Designing an antibody Fv against a YdhG-like protein

An arginine on a target loop stands out at this site, where acidic side chains from both antibody chains converge on it. The target is a YdhG-like domain-containing protein from Pseudoxanthomonas. All structures and effects here come from comparing computer-predicted interfaces, and none is measured.

Target sequence: MVARGASAAGSGDDVAAFMANCTHPLLAVIEALRVQLKALDPTVGEAIKWNAPSFHTREHFATLHLRDPSVVQLILHRGAKARADALHVDDPESLLTWLGPERATLKFVTLAELQARQLALNAVLRQWIAQV

Starting Fv: VH: EVKLHQSGAELVNPGASVKISCKAPGYTFYYNLAEWVKQRPGHGLEWIGEINITVGIANYNEKFKDKATFTADTSSNTAYMQLSSLTSDDSAVYYCAKGTFDYWGQGTTVTVSS VL: DIELTQSPSSMYASLGERVTITCKASQDVDKYLNWFQQKPGKSPKTLIYHADKLKDGVPSRFSGSGSGQDYSLIISSLEFEDMGIYYCLQDLEEPLTFGGGTKLELK

Backbone model:
Amino acid sequence: MVARGASAAGSGDDVAAFMANCTHPLLAVIEALRVQLKALDPTVGEAIKWNAPSFHTREHFATLHLRDPSVVQLILHRGAKARADALHVDDPESLLTWLGPERATLKFVTLAELQARQLALNAVLRQWIAQV
Amino acid sequence: EVKLHQSGAELVNPGASVKISCKAPGYTFYYNLAEWVKQRPGHGLEWIGEINITVGIANYNEKFKDKATFTADTSSNTAYMQLSSLTSDDSAVYYCAKGTFDYWGQGTTVTVSS
Amino acid sequence: DIELTQSPSSMYASLGERVTITCKASQDVDKYLNWFQQKPGKSPKTLIYHADKLKDGVPSRFSGSGSGQDYSLIISSLEFEDMGIYYCLQDLEEPLTFGGGTKLELK
């Protein structure tokens, strides 16, 4: 185990402690997004990485970025190491804002916004986790 | 305006350790993160890492993972940074900051004697 | 790591002059770019956060702009008290990284 704030043995406890003490103004959106991500596939786990909830299968692929109190931001990535294989995602509704070839982001401000895009988001996320 | 209060200057021998405190009384941020920054003369600013004071989870810049250890006392809203195995390269001003750098401490000068 | 390159590294400017300092990120930082002022012997002071938001209590002559990889700090009319060193910082990805600084001196 690398010297980090989170550990494998305490991952669920760390997330629970984080959420119990989280006073982000958009907490309802955060909770709904966490539920949606955990429901994508039975292999999806959750831990605290980079001082926010982060979601993984074999590797971390989605991490909340909560430093801006006005938005709930999700960053999609392919873990810590660059991959040799190209990432290809069909995103016909243009949900993703690309920050680099293996990094993309989504932002949500309301529950209604998240719910309206739920199916399209799941389609993008399933493609992403298949390539992690 | 809320100011962070850091412990005072340290003059220490090579190989020793030092522990710097950073307290932000009367102010709460929704993340409650304490950020640690190093500044050597002529070298600008380097992020050492951060600790969430409320939950005790720390993240380190890989460059400093074997140099710095963060702890926190939630009841006093105080963050601590211990620097170990000190060398002359560790002589610097060390700042704490909070609220995504909205508030900065006054700095703590560490001088490692030659 | 995301590298921030500030330009210029130092400059002289006259009172009343418009000053522009730039910060280029090696990757898109999604407007998670902050600006600080540091006067000799003092701790840094936040001027701008989230690329273009002015911190409360900072004079309106300071502004920020930019997106993606390219950001600027602008002082619309330089005052004597604005001398010091200016730093940018990205806080999108860890490790958080600072620019090398821009020293601003009165001509």

H: and L: mark the binder's heavy and light chains, and target residues, such as that arginine, Arg67, have no prefix. Numbering is sequential along each chain. Each trial modifies the best design so far and is compared with it.

Trial 1. L:Asp30Lys and L:Tyr32Lys both fall in CDR-L1. The aspartate forms a salt bridge with Lys107, hydrogen-bonds to Gln73 and rests on Leu99; the tyrosine lies against His65 and Asp68 and also hydrogen-bonds to Gln73. Predicted binding is greatly reduced, and no reliable pose emerges. Repulsion from Lys107 and loss of the aromatic ring are both plausible causes.

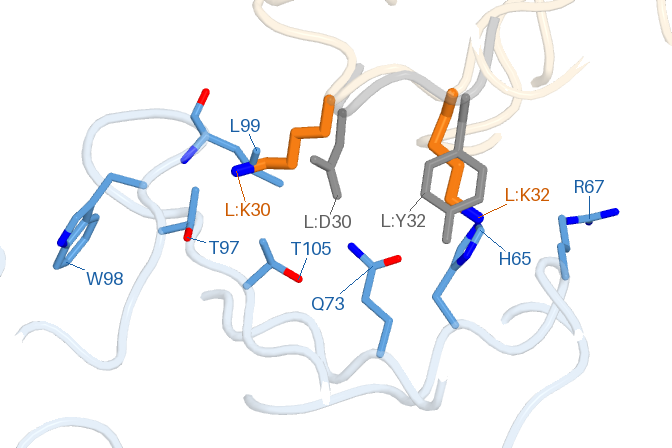
L:Tyr32Lys and L:Asp30Lys overlaid on the earlier pose near His65, Gln73 and Leu99, with old side chains gray, new ones orange and target residues blue. Each close-up shows one of several predicted models, with close polar atoms joined by dashes; the text follows the consensus of the predictions, so the two can differ.

Trial 2. L:Asp30Ser changes the partner of Lys107, while L:Glu94Gly changes a CDR-L3 residue that touches Trp50 and pairs with Arg67. Predicted affinity is far lower. The binding mode becomes uncertain, perhaps because neither replacement can offset the target's positive charges.

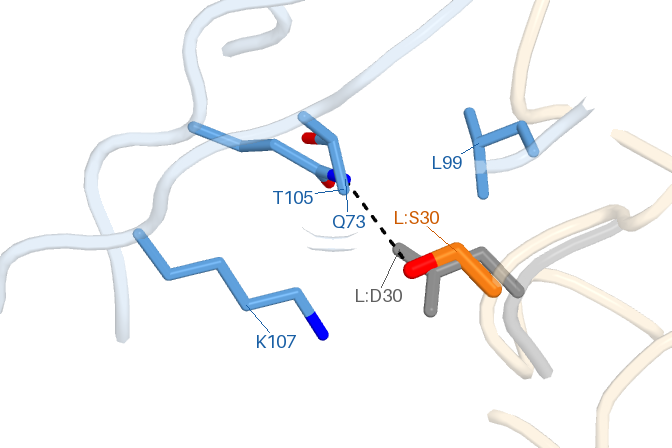
L:Asp30Ser with Gln73, Leu99 and Lys107.

Trial 3. H:Thr54Gly alters a CDR-H2 contact with Asn21, and L:Tyr32Arg replaces the ring beside His65, Asp68 and Gln73. The pair is predicted to be strongly deleterious. Without a dependable pose, we can only infer that a flexible cation substitutes poorly for the ring, or that glycine loosens the heavy-chain loop.

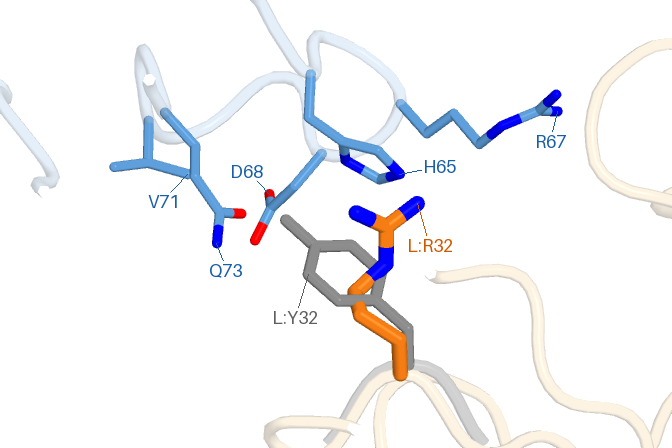
L:Tyr32Arg laid onto the earlier pose near His65, Asp68 and Gln73.

Trial 4. H:Thr54Asp is combined with L:Leu96Arg. The threonine contacts Asn21, and the CDR-L3 leucine only grazes Arg67. Predicted binding is improved, and both mutations are carried forward. H:Asp54 keeps the Asn21 contact, while L:Arg96 lies against Arg67 despite their like charges. Arg67 gains a salt bridge with L:Asp91 and loses that with L:Glu94. The surrounding acids may accommodate the added cation, but neither mutation can be credited alone.

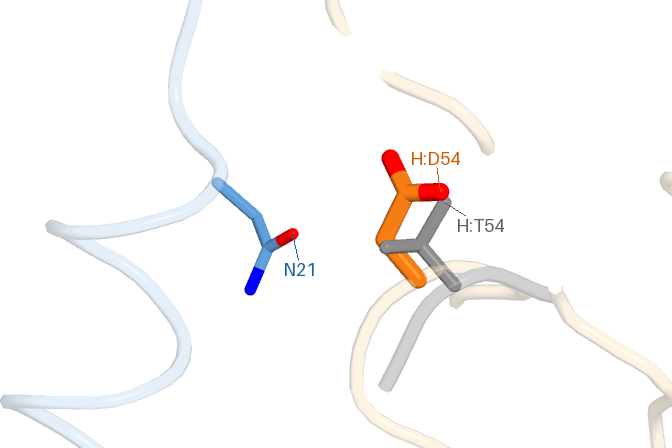
H:Thr54Asp beside Asn21.

Trial 5. H:Glu35Trp replaces a CDR-H1 salt-bridge partner of Arg67, and H:Val55Ile enlarges a residue resting on the helical Ala17 and Asn21. Predicted affinity decreases. The tryptophan lies against Arg67, and the isoleucine touches Ala17 and Phe18. H:Tyr31 loses its packing on Leu66, as do H:Thr100 and L:Asp91 on Arg67. The bulky indole probably disturbs the arginine's surroundings while giving up a complementary charge.

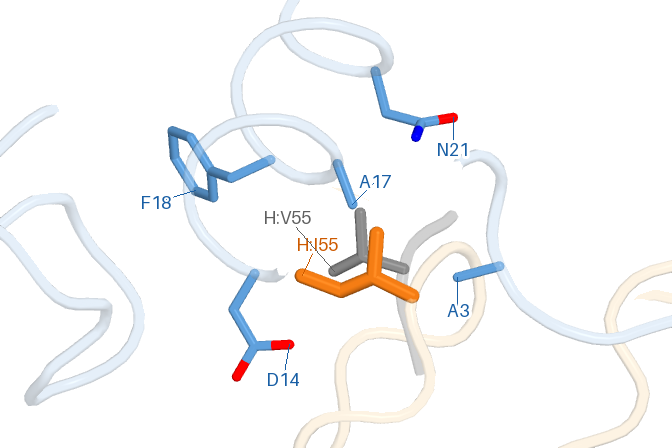
H:Val55Ile among Ala17, Phe18 and Asn21.

Trial 6. The mutations are H:Ala58Pro, at a residue brushing Ala6 and Asn51, and L:Glu93Arg, at the salt-bridge partner of Arg103. Predicted affinity falls sharply, and the model cannot settle on a pose. Charge reversal opposite Arg103 is a likely cause, although proline could also distort CDR-H2.

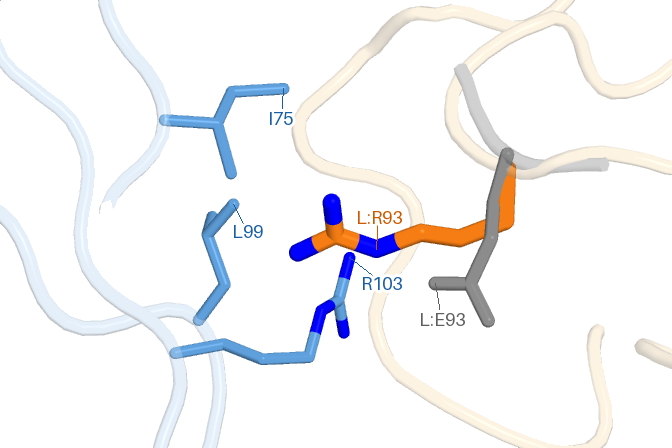
L:Glu93Arg laid onto the earlier pose near Ile75, Leu99 and Arg103.

Trial 7. L:Asp30Ile changes the residue engaging Gln73, Leu99 and Lys107, and L:His50Lys changes a CDR-L2 residue in marginal contact with Asp68. Predicted binding is reduced. The lysine forms a salt bridge with Asp68, but the isoleucine merely rests on Gln73, and L:Leu92 loses its packing on His65. The new ion pair apparently cannot repay the loss of the aspartate's interactions.

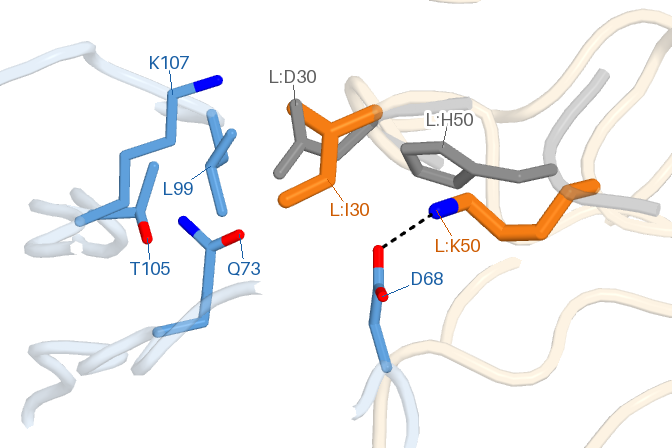
L:Asp30Ile and L:His50Lys with Asp68, Gln73 and Lys107.

Trial 8. H:Thr100Ser trims a CDR-H3 residue lying against Arg67, and L:Tyr32Lys replaces the tyrosine bonded to Gln73. Predicted affinity is much lower, with no trustworthy pose. Since the serine change is conservative, suspicion falls on the loss of L:Tyr32, consistent with trials 1 and 3.

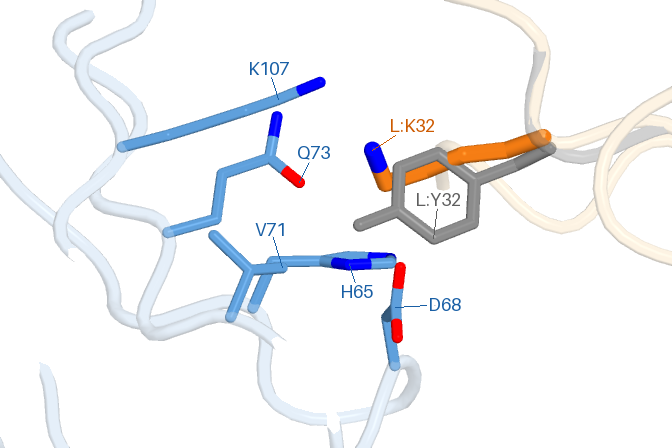
L:Tyr32Lys laid onto the earlier pose near His65, Asp68 and Gln73.

Trial 9. H:Tyr30His accompanies H:Val55Glu. The CDR-H1 tyrosine packs against His24 and Pro69 and hydrogen-bonds to the backbone of Leu66 and Arg67, while its own backbone bonds to Thr23; the valine touches Ala17 and Asn21. Together they are predicted to be highly deleterious. The glutamate adds a hydrogen bond to Asn21, but the histidine only skims Asn21 and Thr23. H:Tyr31 loses its bond to the Asn51 backbone, and H:Asp54 its Asn21 contact. Histidine is probably too short to span the tyrosine's site.

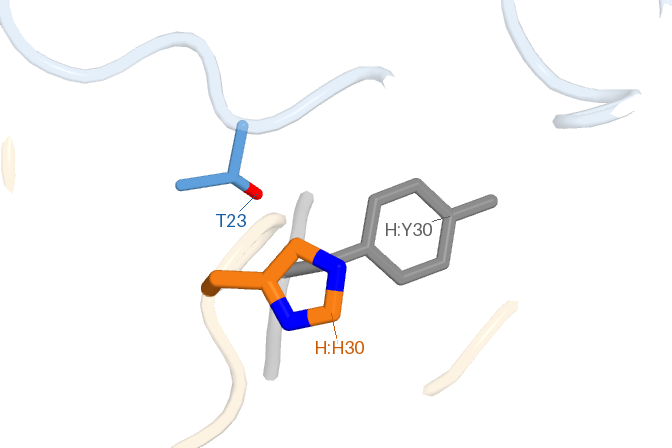
H:Tyr30His near Thr23, with the old binder laid onto the new pose.

Trial 10. H:Ile53Val in CDR-H2 and H:Asp102Leu in CDR-H3 change residues that have no persistent contact with the target. Predicted affinity increases, and both mutations are kept. Neither new side chain steadily touches the target either, so the contacts do not explain the gain.

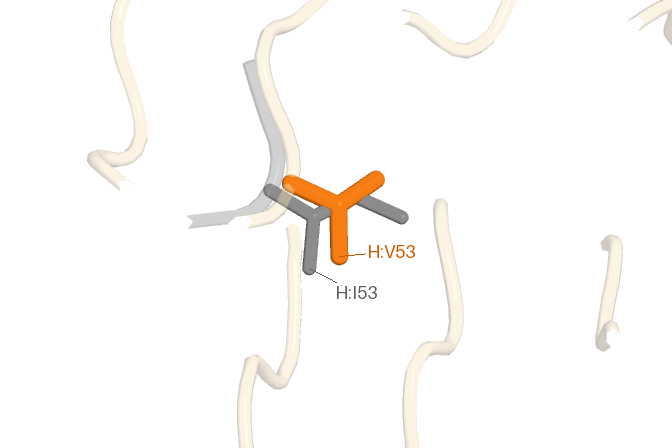
H:Ile53Val, with no target residue close enough to be drawn.

Trial 11. H:Ala58Trp and L:Asp28Phe put aromatic rings at positions that contact Ala6 and Leu99, respectively. A large drop in predicted affinity follows. No convincing pose is found; either ring may be too bulky for its place.

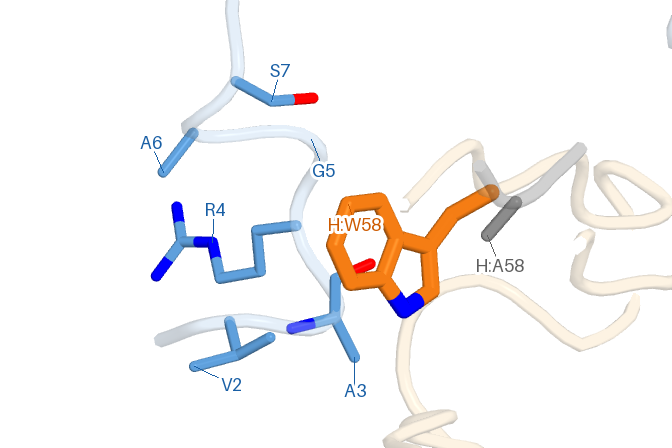
H:Ala58Trp beside the target segment from Val2 to Ser7.

Trial 12. H:Tyr30Glu replaces the tyrosine reaching His24, Pro69 and the backbone of Leu66 and Arg67, while H:Ala58Thr enlarges the neighbor of Ala6. Predicted binding is severely reduced. The glutamate touches Pro25 and bonds to Thr23 through its backbone, the threonine only brushes Ala6, Ser7 and Asn51, and L:Arg96 gains packing against Arg67. As in trial 9, losing the tyrosine's ring and hydroxyl is the likely cost.

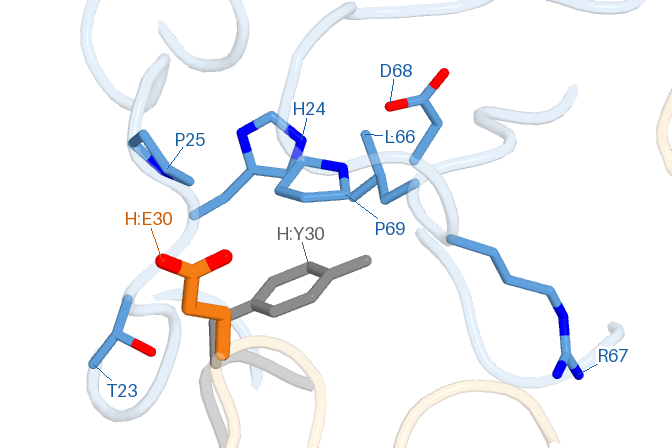
H:Tyr30Glu with Thr23, His24, Pro25 and the loop from Leu66 to Pro69.

Trial 13. L:Asp30Ser is paired with L:Asp91Thr. The former aspartate pairs with Lys107; the latter pairs with Arg67 and bonds to His65 through its backbone. Predicted affinity is far lower and the pose is undetermined. As in trial 2, removing acids that face basic residues probably weakens charge complementarity.

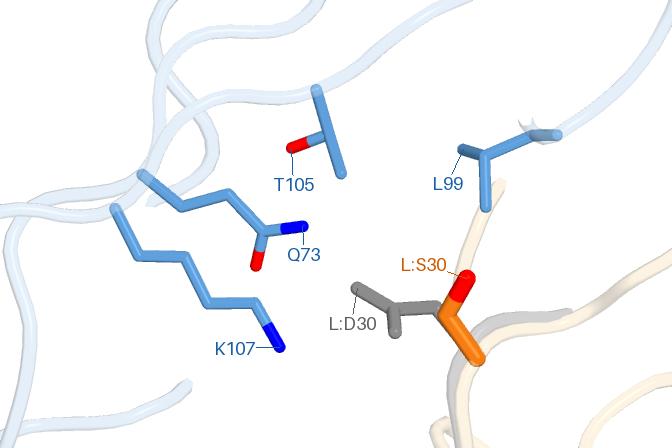
L:Asp30Ser laid onto the earlier pose near Gln73, Leu99 and Lys107.

Trial 14. H:Phe29Val shrinks a residue in faint contact with Thr23, and L:Leu92Tyr enlarges one whose backbone hydrogen-bonds to His65. The combination is predicted to be strongly deleterious, leaving no credible pose. The original contacts explain little, though either change might reshape its loop.

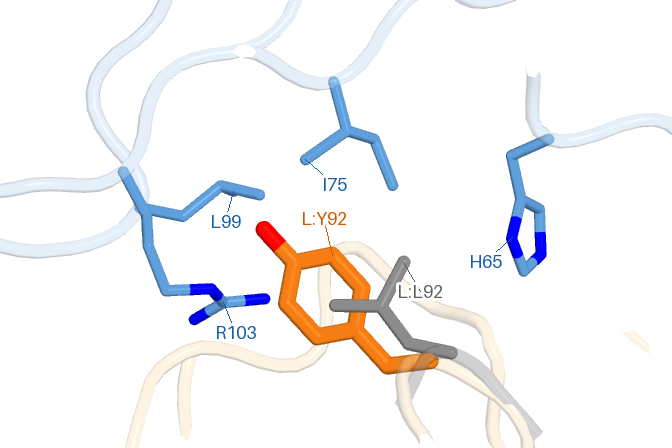
L:Leu92Tyr laid onto the earlier pose near His65, Ile75, Leu99 and Arg103.

The best design overall comes from trial 10 and carries H:Ile53Val, H:Thr54Asp, H:Asp102Leu and L:Leu96Arg. Its predicted binding is greatly improved over the start, and its interface is modelled with confidence.

Final Fv: VH: EVKLHQSGAELVNPGASVKISCKAPGYTFYYNLAEWVKQRPGHGLEWIGEINVDVGIANYNEKFKDKATFTADTSSNTAYMQLSSLTSDDSAVYYCAKGTFLYWGQGTTVTVSS VL: DIELTQSPSSMYASLGERVTITCKASQDVDKYLNWFQQKPGKSPKTLIYHADKLKDGVPSRFSGSGSGQDYSLIISSLEFEDMGIYYCLQDLEEPRTFGGGTKLELK

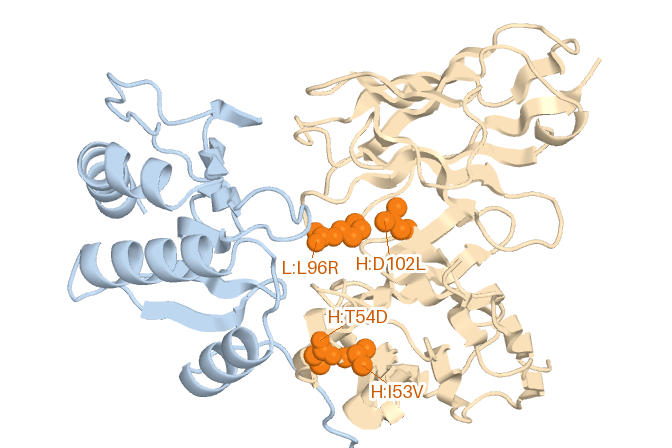
The final complex, with the target pale blue, the binder pale orange and side chains that differ from the start as orange spheres.

The predictions favor acids opposite the target's basic residues: H:Glu35, H:Glu50 and L:Asp91 at Arg67, L:Asp30 at Lys107, and L:Glu93 at Arg103. They also favor tyrosines that combine packing with hydrogen bonding: H:Tyr30 at the Leu66 to Pro69 loop, H:Tyr31 at Phe18 and Asn51, and L:Tyr32 at His65 and Gln73. Aliphatic H:Val55 and H:Ile57 cover Ala17 and Ile48, and H:Ala58 appears best kept small.

The computed results argue against neutralizing or reversing those acids, replacing H:Tyr30 or L:Tyr32, or adding bulk at H:Glu35, although L:Arg96 shows that a cation can be accommodated near Arg67. Because every trial changes two residues, these preferences remain inferences about individual positions.